Nanobody variants against hupR1

The target is the hydrogenase transcriptional regulatory protein hupR1 from Gimesia chilikensis.

Target sequence: MNWLILLVDDDPLILKSIRGALRPLEQTGTQIWSCHSAKEAIQILEESPIDLIISDENMGEMKGTELLSWVSGHSPETRRIILTGDHSLSPLIDSHSPAGVDAYLTKPFKNQDVLSIVVWLMTN

Starting nanobody, numbered sequentially rather than by an antibody scheme: QLQLVESGGGLVQAGGSMRLSCAASRNIINYAMGWHRQAPGKQRELVAKIYGGFTYYADSVKGRFTISRDNTKNTVYLQMNSLKVEDTAVYYCAAFNIETLQQYWGQGTQVTVSS

None of these binders has been made or assayed, so all structures and binding effects are predictions.

1. Problem: The starting nanobody, the first parent, has no reliable placement on the target, so its contacts are unknown. What do Tyr56Lys in CDR2 and Glu99Asp in CDR3 do together? Solution: Computed binding goes down, and the parent stays. The variant cannot be placed reliably either, so no contacts explain the decline.

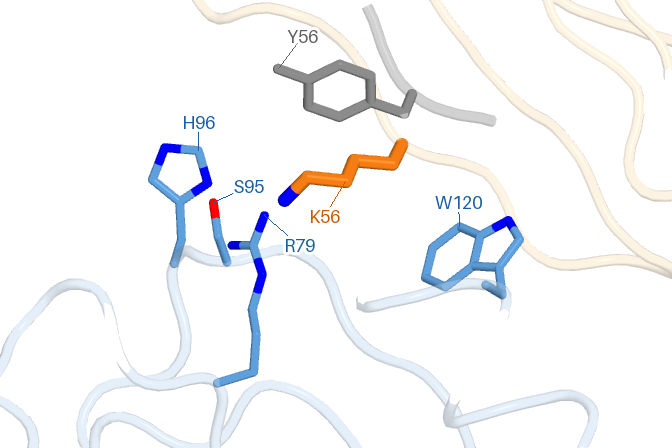
Tyr56Lys is shown with the old side chain in gray, the new one in orange, and target Arg79, Ser95, His96 and Trp120 in blue. Each close-up shows one of several predicted models, with close polar atoms joined by dashes; the text follows the consensus of the predictions, so the two can differ.

2. Problem: Binder Tyr56 still has no known partner. What happens with Tyr56Ala alone? Solution: The mutation is predicted to be tolerated, but is not kept. The binding geometry remains uncertain, so this says little about the ring's role in a well-formed interface.

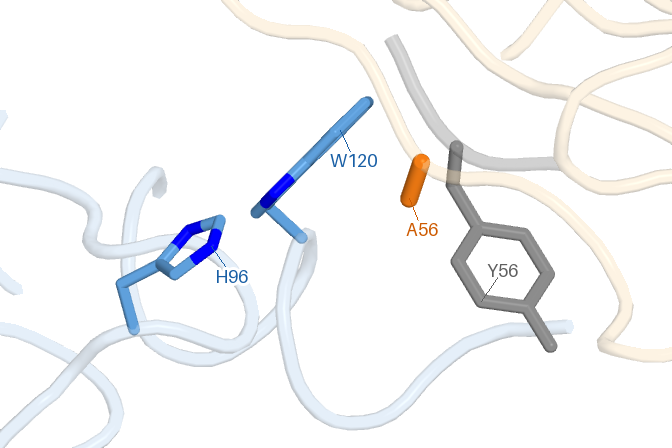
Tyr56Ala is shown with target His96 and Trp120.

3. Problem: Ala32 in CDR1 likewise has no assignable contacts. How does Ala32Ile fare? Solution: It is predicted to strengthen binding greatly, and the variant becomes the parent. The nanobody now adopts a well-defined position, with Ile32 against target Val119 and Trp120. The larger, branched side chain probably covers a hydrophobic patch on this helix that alanine is too short to fill.

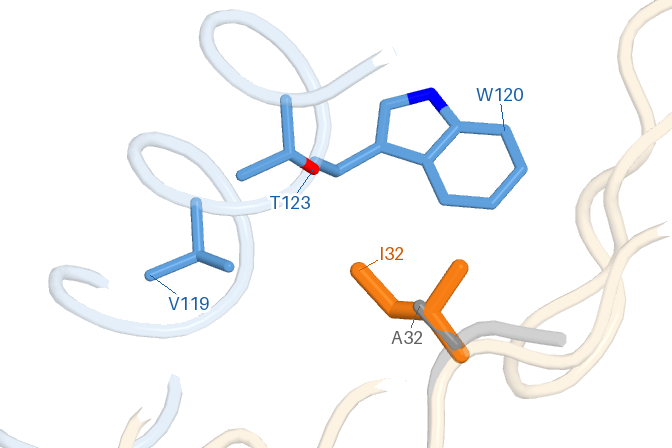
Ala32Ile is shown with target Val119, Trp120 and Thr123.

4. Problem: Binder Ile32 rests on target Val119 and Trp120, while Leu101 in CDR3 meets target Met1, Leu25 and Thr28. What follows from Ile32Leu with Leu101Ile? Solution: Computed binding is about level, and the parent stays. Leu32 keeps the same partners, Ile101 adds target Pro24, and binder Phe54 loses target Pro91. Both sites appear to accept a differently branched hydrocarbon of the same size.

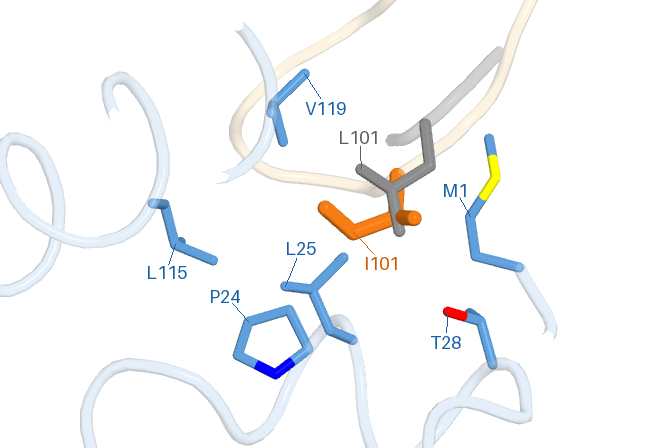
Leu101Ile is shown with target Met1, Pro24, Leu25 and Thr28.

5. Problem: Ile98 in CDR3 lies against target Leu115, Ser116 and Val119. What is the effect of Ile98Ser? Solution: The variant is a far poorer predicted binder and is dropped. Ser98 keeps those neighbors and hydrogen-bonds to target Ser116. Elsewhere, binder Asn30 and Glu99 gain contact with target Gln112, binder Tyr51 bonds to target Asp113, and binder Phe96 leaves target Thr123. The added polar contacts apparently cannot replace isoleucine's nonpolar bulk.

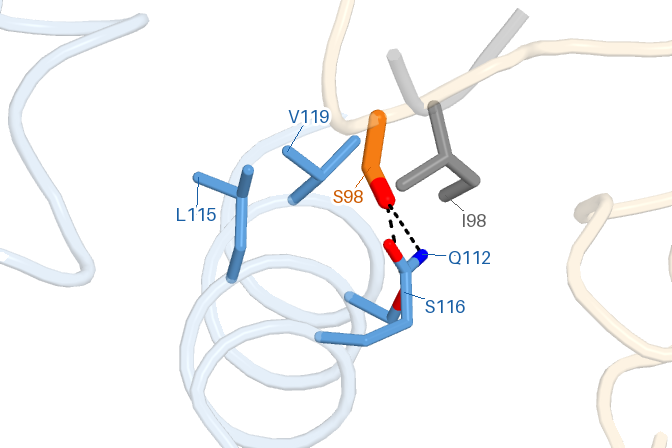
Ile98Ser is shown with target Gln112, Leu115, Ser116 and Val119.

6. Problem: Lys49 in CDR2 lies along target Trp120 and hydrogen-bonds to the backbone of target Trp120 and Thr123. What does Lys49Thr do? Solution: Computed binding goes down sharply, so lysine stays. The nanobody no longer has a dependable placement. Threonine is probably too short to reach the backbone carbonyls at the end of the target helix, which suit lysine's positively charged tip.

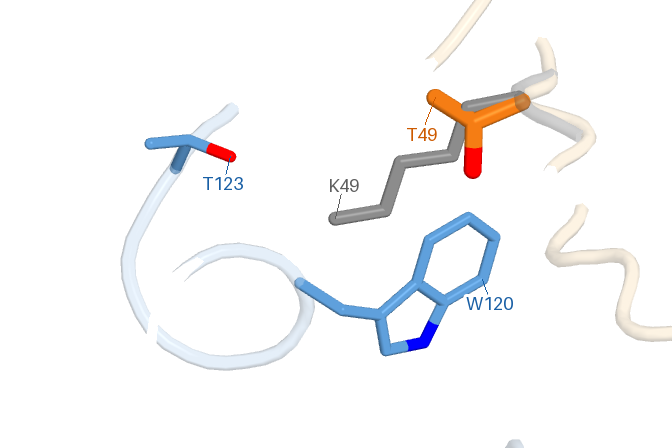
Lys49Thr is overlaid on the parent's pose, with target Trp120 and Thr123.

7. Problem: In CDR3, Phe96 touches target Met1, Val119 and Thr123, and Leu101 touches target Met1, Leu25 and Thr28. How do Phe96Ile and Leu101Ile fare together? Solution: The pair is predicted to be tolerated, though it is not adopted. Ile96 retains only target Thr123, Ile101 trades target Thr28 for Pro24 and Leu115, and binder Ile98 loses target Leu115. The loop seems able to redistribute its hydrophobic contacts at little net cost.

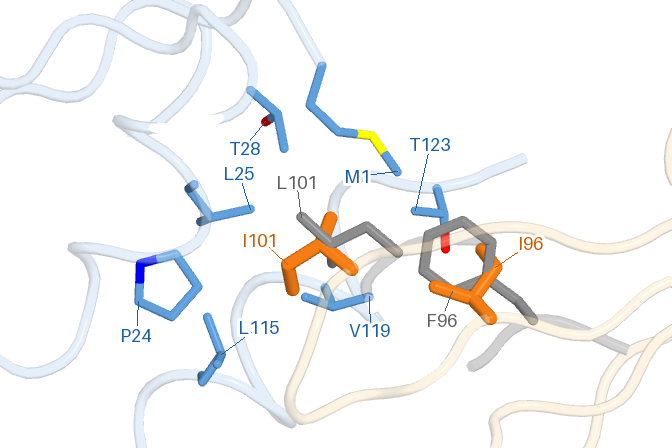
Phe96Ile and Leu101Ile are shown with target Met1, Pro24, Leu25, Thr28, Leu115, Val119 and Thr123.

8. Problem: Asn30 in CDR1 grazes target Gln112, and Thr55 in CDR2 brushes target Asp94 and Trp120. What comes of Asn30Asp with Thr55Ile? Solution: Computed binding hardly moves, and neither mutation is kept. Asp30 has no lasting partner, and Ile55 only skims target Trp120. Both positions are probably too peripheral for these changes to matter.

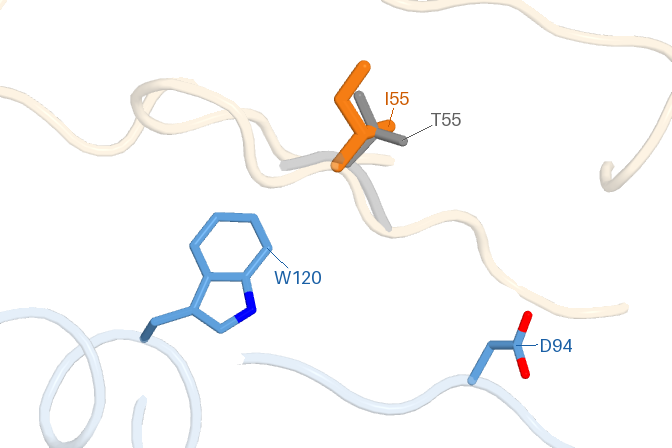
Thr55Ile is shown with target Asp94 and Trp120.

9. Problem: Binder Ile98 contacts target Leu115, Ser116 and Val119. What happens with Ile98Met? Solution: The mutation is predicted to weaken binding and is set aside. Met98 holds target Ser116 and Val119 but loses Leu115. Meanwhile, binder His36 gains a hydrogen bond to the backbone of target Asn124, and binder Leu101 reaches target Pro24. Methionine is nonpolar, but its flexible chain may fit less snugly than branched isoleucine.

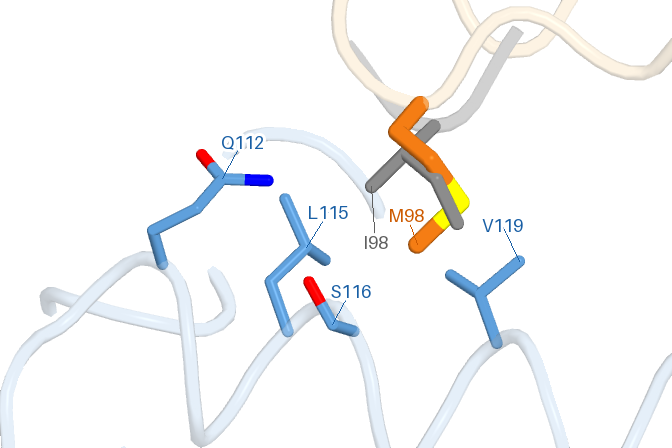
Ile98Met is shown with target Gln112, Leu115, Ser116 and Val119.

10. Problem: At the same site, against target Leu115, Ser116 and Val119, what does Ile98Asn do? Solution: This variant is predicted to bind much worse, so isoleucine remains. Asn98 and binder Tyr51 both hydrogen-bond to target Ser116, but Asn98 misses target Leu115 and Val119. Like serine, asparagine costs more than methionine, which suggests that this position needs hydrophobic character.

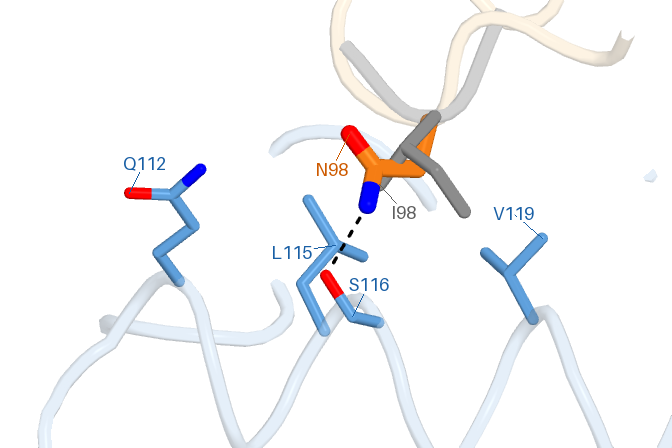
Ile98Asn is shown with target Gln112, Leu115, Ser116 and Val119.

11. Problem: Binder Lys49 and Tyr56 both lean on target Trp120, and the lysine also bonds to the target backbone. What is the effect of Lys49Met with Tyr56Ile? Solution: The pair is predicted to be severely damaging and is discarded. No trustworthy binding geometry remains. Methionine approaches lysine's length but lacks its charged hydrogen-bond donor, a plausible cause, although Tyr56Ile may contribute.

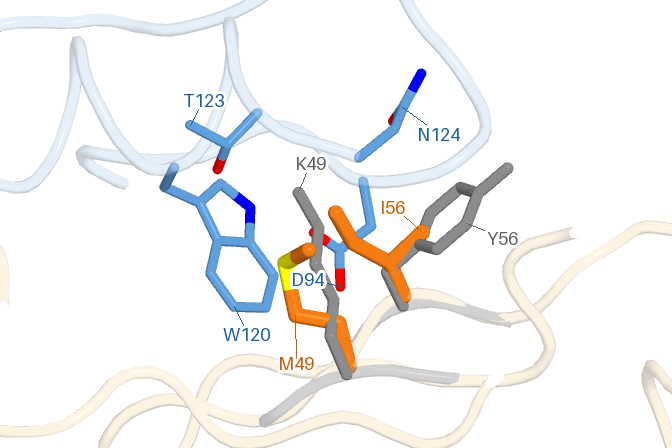
Lys49Met and Tyr56Ile are overlaid on the parent's pose, with target Asp94, Trp120, Thr123 and Asn124.

12. Problem: Binder Lys49 bridges the backbone of target Trp120 and Thr123. How does Lys49Tyr fare? Solution: It gives a much poorer predicted binder, and the parent stands. The variant's position on the target is unresolved. Tyrosine can donate a hydrogen bond, but its rigid, neutral side chain probably cannot reproduce lysine's geometry or charge.

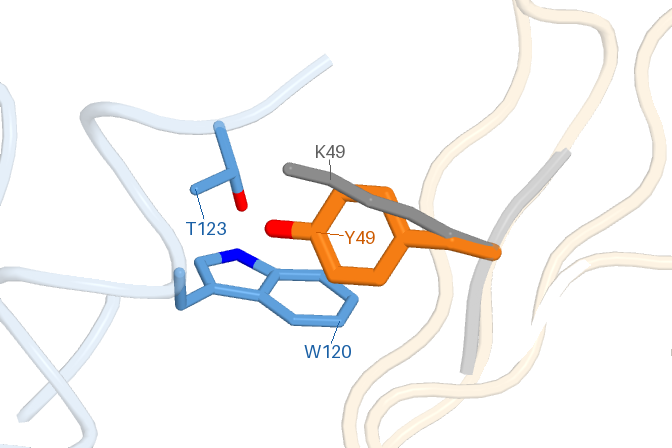
Lys49Tyr is overlaid on the parent's pose, with target Trp120 and Thr123.

13. Problem: Besides its backbone bonds, binder Lys49 presses against target Trp120. What follows from Lys49Phe? Solution: Computed binding goes down steeply, and lysine is retained. Again the nanobody cannot be placed with confidence. Every replacement tried here removes a flexible, positively charged donor, and nonpolar or aromatic surface appears to be no substitute.

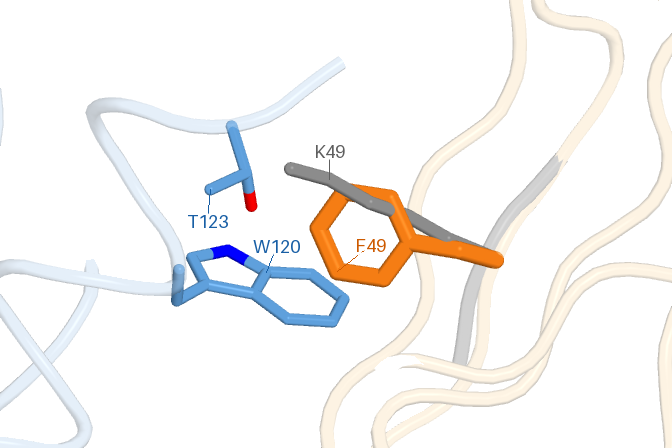
Lys49Phe is overlaid on the parent's pose, with target Trp120 and Thr123.

14. Problem: Glu99 in CDR3 makes only glancing contact with target Gln112. What does Glu99Tyr do? Solution: The mutation is predicted to be advantageous and joins Ile32 in the new parent. Tyr99 settles against target Leu115, which binder Ile98 gives up, and binder Tyr51 gains a hydrogen bond to target Gln112. An aromatic ring likely covers the leucine better than a charged carboxylate can.

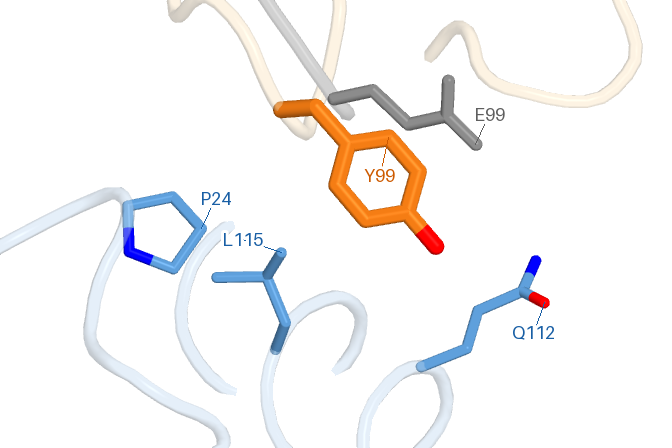
Glu99Tyr is shown with target Pro24, Gln112 and Leu115.

15. Problem: Tyr57 in CDR2 has no consistent target partner, while binder Tyr99 covers target Leu115. What comes of Tyr57His with Tyr99Met? Solution: The variant is predicted to bind worse and is not kept. His57 also lacks a steady partner, Met99 meets target Gln112 instead of Leu115, and binder Tyr51 loses its bond to target Gln112. The contacts point toward position 99, though the paired mutations leave that unproven.

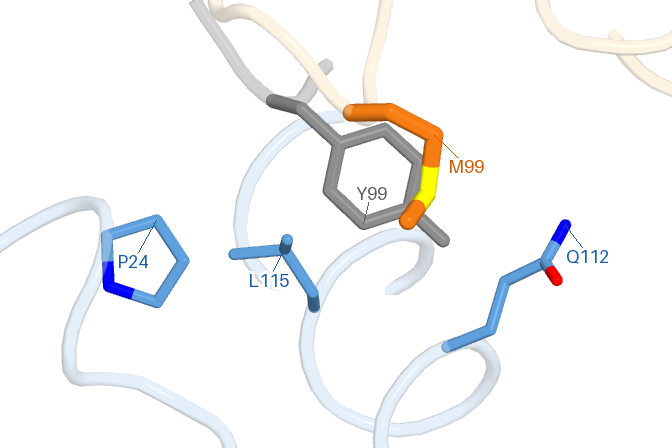
Tyr99Met is shown with target Pro24, Gln112 and Leu115.

16. Problem: Binder Ile32 sits on target Val119 and Trp120, and binder Tyr56 adjoins the same tryptophan. What happens with Ile32Asn and Tyr56Asn? Solution: Together they are predicted to weaken binding greatly, so the parent stays. Asn56 still contacts target Trp120, but Asn32 scarcely reaches target Val119 and Trp120. Lost hydrophobic contact at position 32 would fit step 3, although the mutations are not separated here.

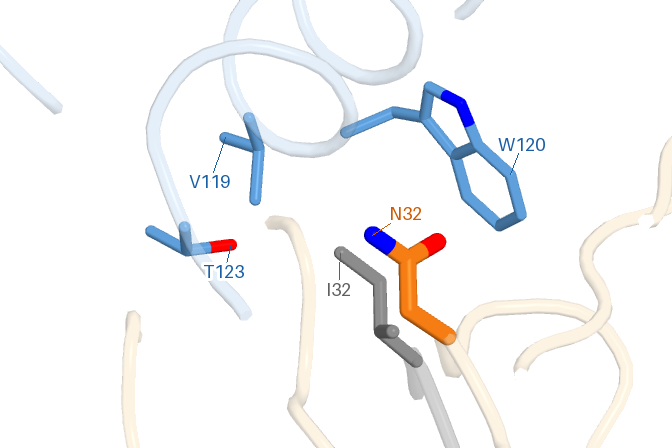
Ile32Asn is shown with target Val119, Trp120 and Thr123.

17. Problem: Tyr51 in CDR2 hydrogen-bonds to target Gln112 and rests against target Ser116 and Trp120. What is the effect of Tyr51Phe? Solution: The variant is predicted to bind about as well, and tyrosine is kept. Phe51 loses the hydrogen bond but preserves the other contacts, suggesting that the hydroxyl adds little.

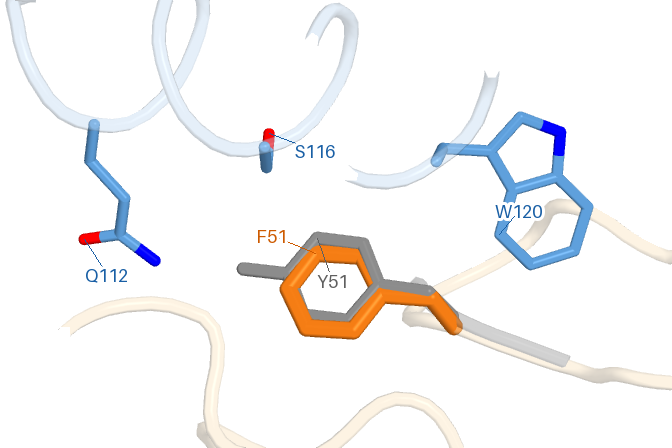
Tyr51Phe is shown with target Gln112, Ser116 and Trp120.

18. Problem: Binder Thr55 just brushes target Trp120, while binder Tyr56 lies against it. How do Thr55Ala and Tyr56His fare? Solution: Computed binding is essentially unchanged, and neither is carried forward. Ala55 lightly touches target Asp94 and Trp120, and His56 maintains the tryptophan contact. A smaller flat ring seems sufficient at position 56.

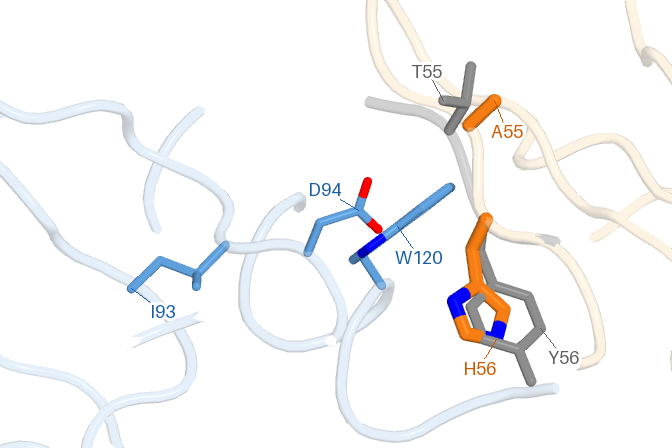
Thr55Ala and Tyr56His are shown with target Ile93, Asp94 and Trp120.

19. Problem: Phe54 in CDR2 contacts target Pro91 and Trp120, and Gln103 in CDR3 has no stable target contact. What do Phe54Met and Gln103Arg do? Solution: Computed binding goes up, and both are kept. Met54 exchanges target Pro91 for Leu92 while staying on Trp120, and Arg103 hydrogen-bonds to the backbone of target Asn124. Flexible methionine may fit the target loop better, and arginine's long, positive side chain may suit the chain's end, but neither mutation can be credited alone.

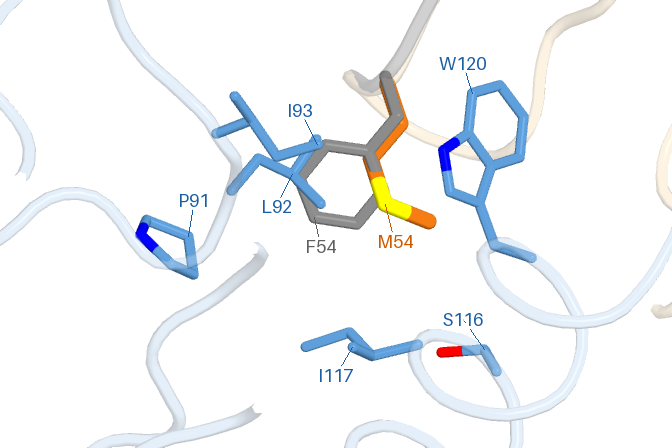
Phe54Met is shown with target Pro91, Leu92, Ile93, Ser116, Ile117 and Trp120.

The best design of the series carries Ala32Ile, Phe54Met, Glu99Tyr and Gln103Arg, and is predicted to bind far better than the start, with a confidently modelled interface.

Final sequence: QLQLVESGGGLVQAGGSMRLSCAASRNIINYIMGWHRQAPGKQRELVAKIYGGMTYYADSVKGRFTISRDNTKNTVYLQMNSLKVEDTAVYYCAAFNIYTLQRYWGQGTQVTVSS

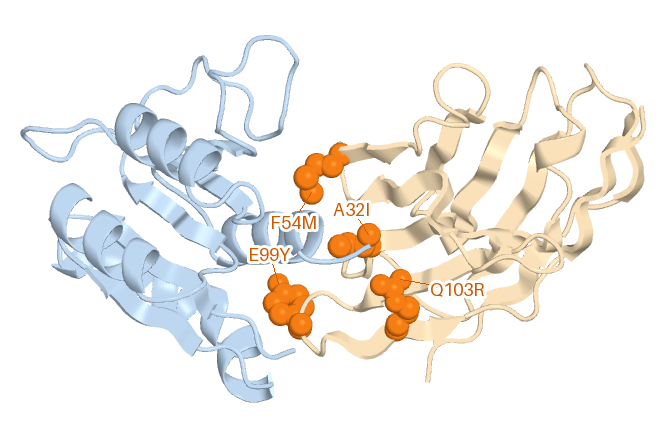
The final complex is shown with the target in pale blue, the binder in pale orange, and side chains that differ from the start as orange spheres.

What does this target want from a binder? The predictions favor hydrophobic cover along the target helix bearing Leu115, Val119 and Trp120. That means isoleucine or leucine at binder position 32, isoleucine at 98 and tyrosine at 99. They also strongly favor binder Lys49, which hydrogen-bonds to the target backbone where that helix ends.

Around this core, binder Tyr51, Met54 and Tyr56 surround target Trp120, with phenylalanine tolerated at 51 and histidine at 56. Binder Phe96 and Leu101 extend the nonpolar surface toward target Met1, and both accept isoleucine. Met54 and Arg103 are favored as a pair, while binder positions 30 and 55 seem permissive.

The predictions argue against replacing binder Lys49, placing a tiny or polar residue at 32, or returning to glutamate at 99. At position 98 they disfavor methionine and, much more strongly, polar residues, even ones that gain a hydrogen bond.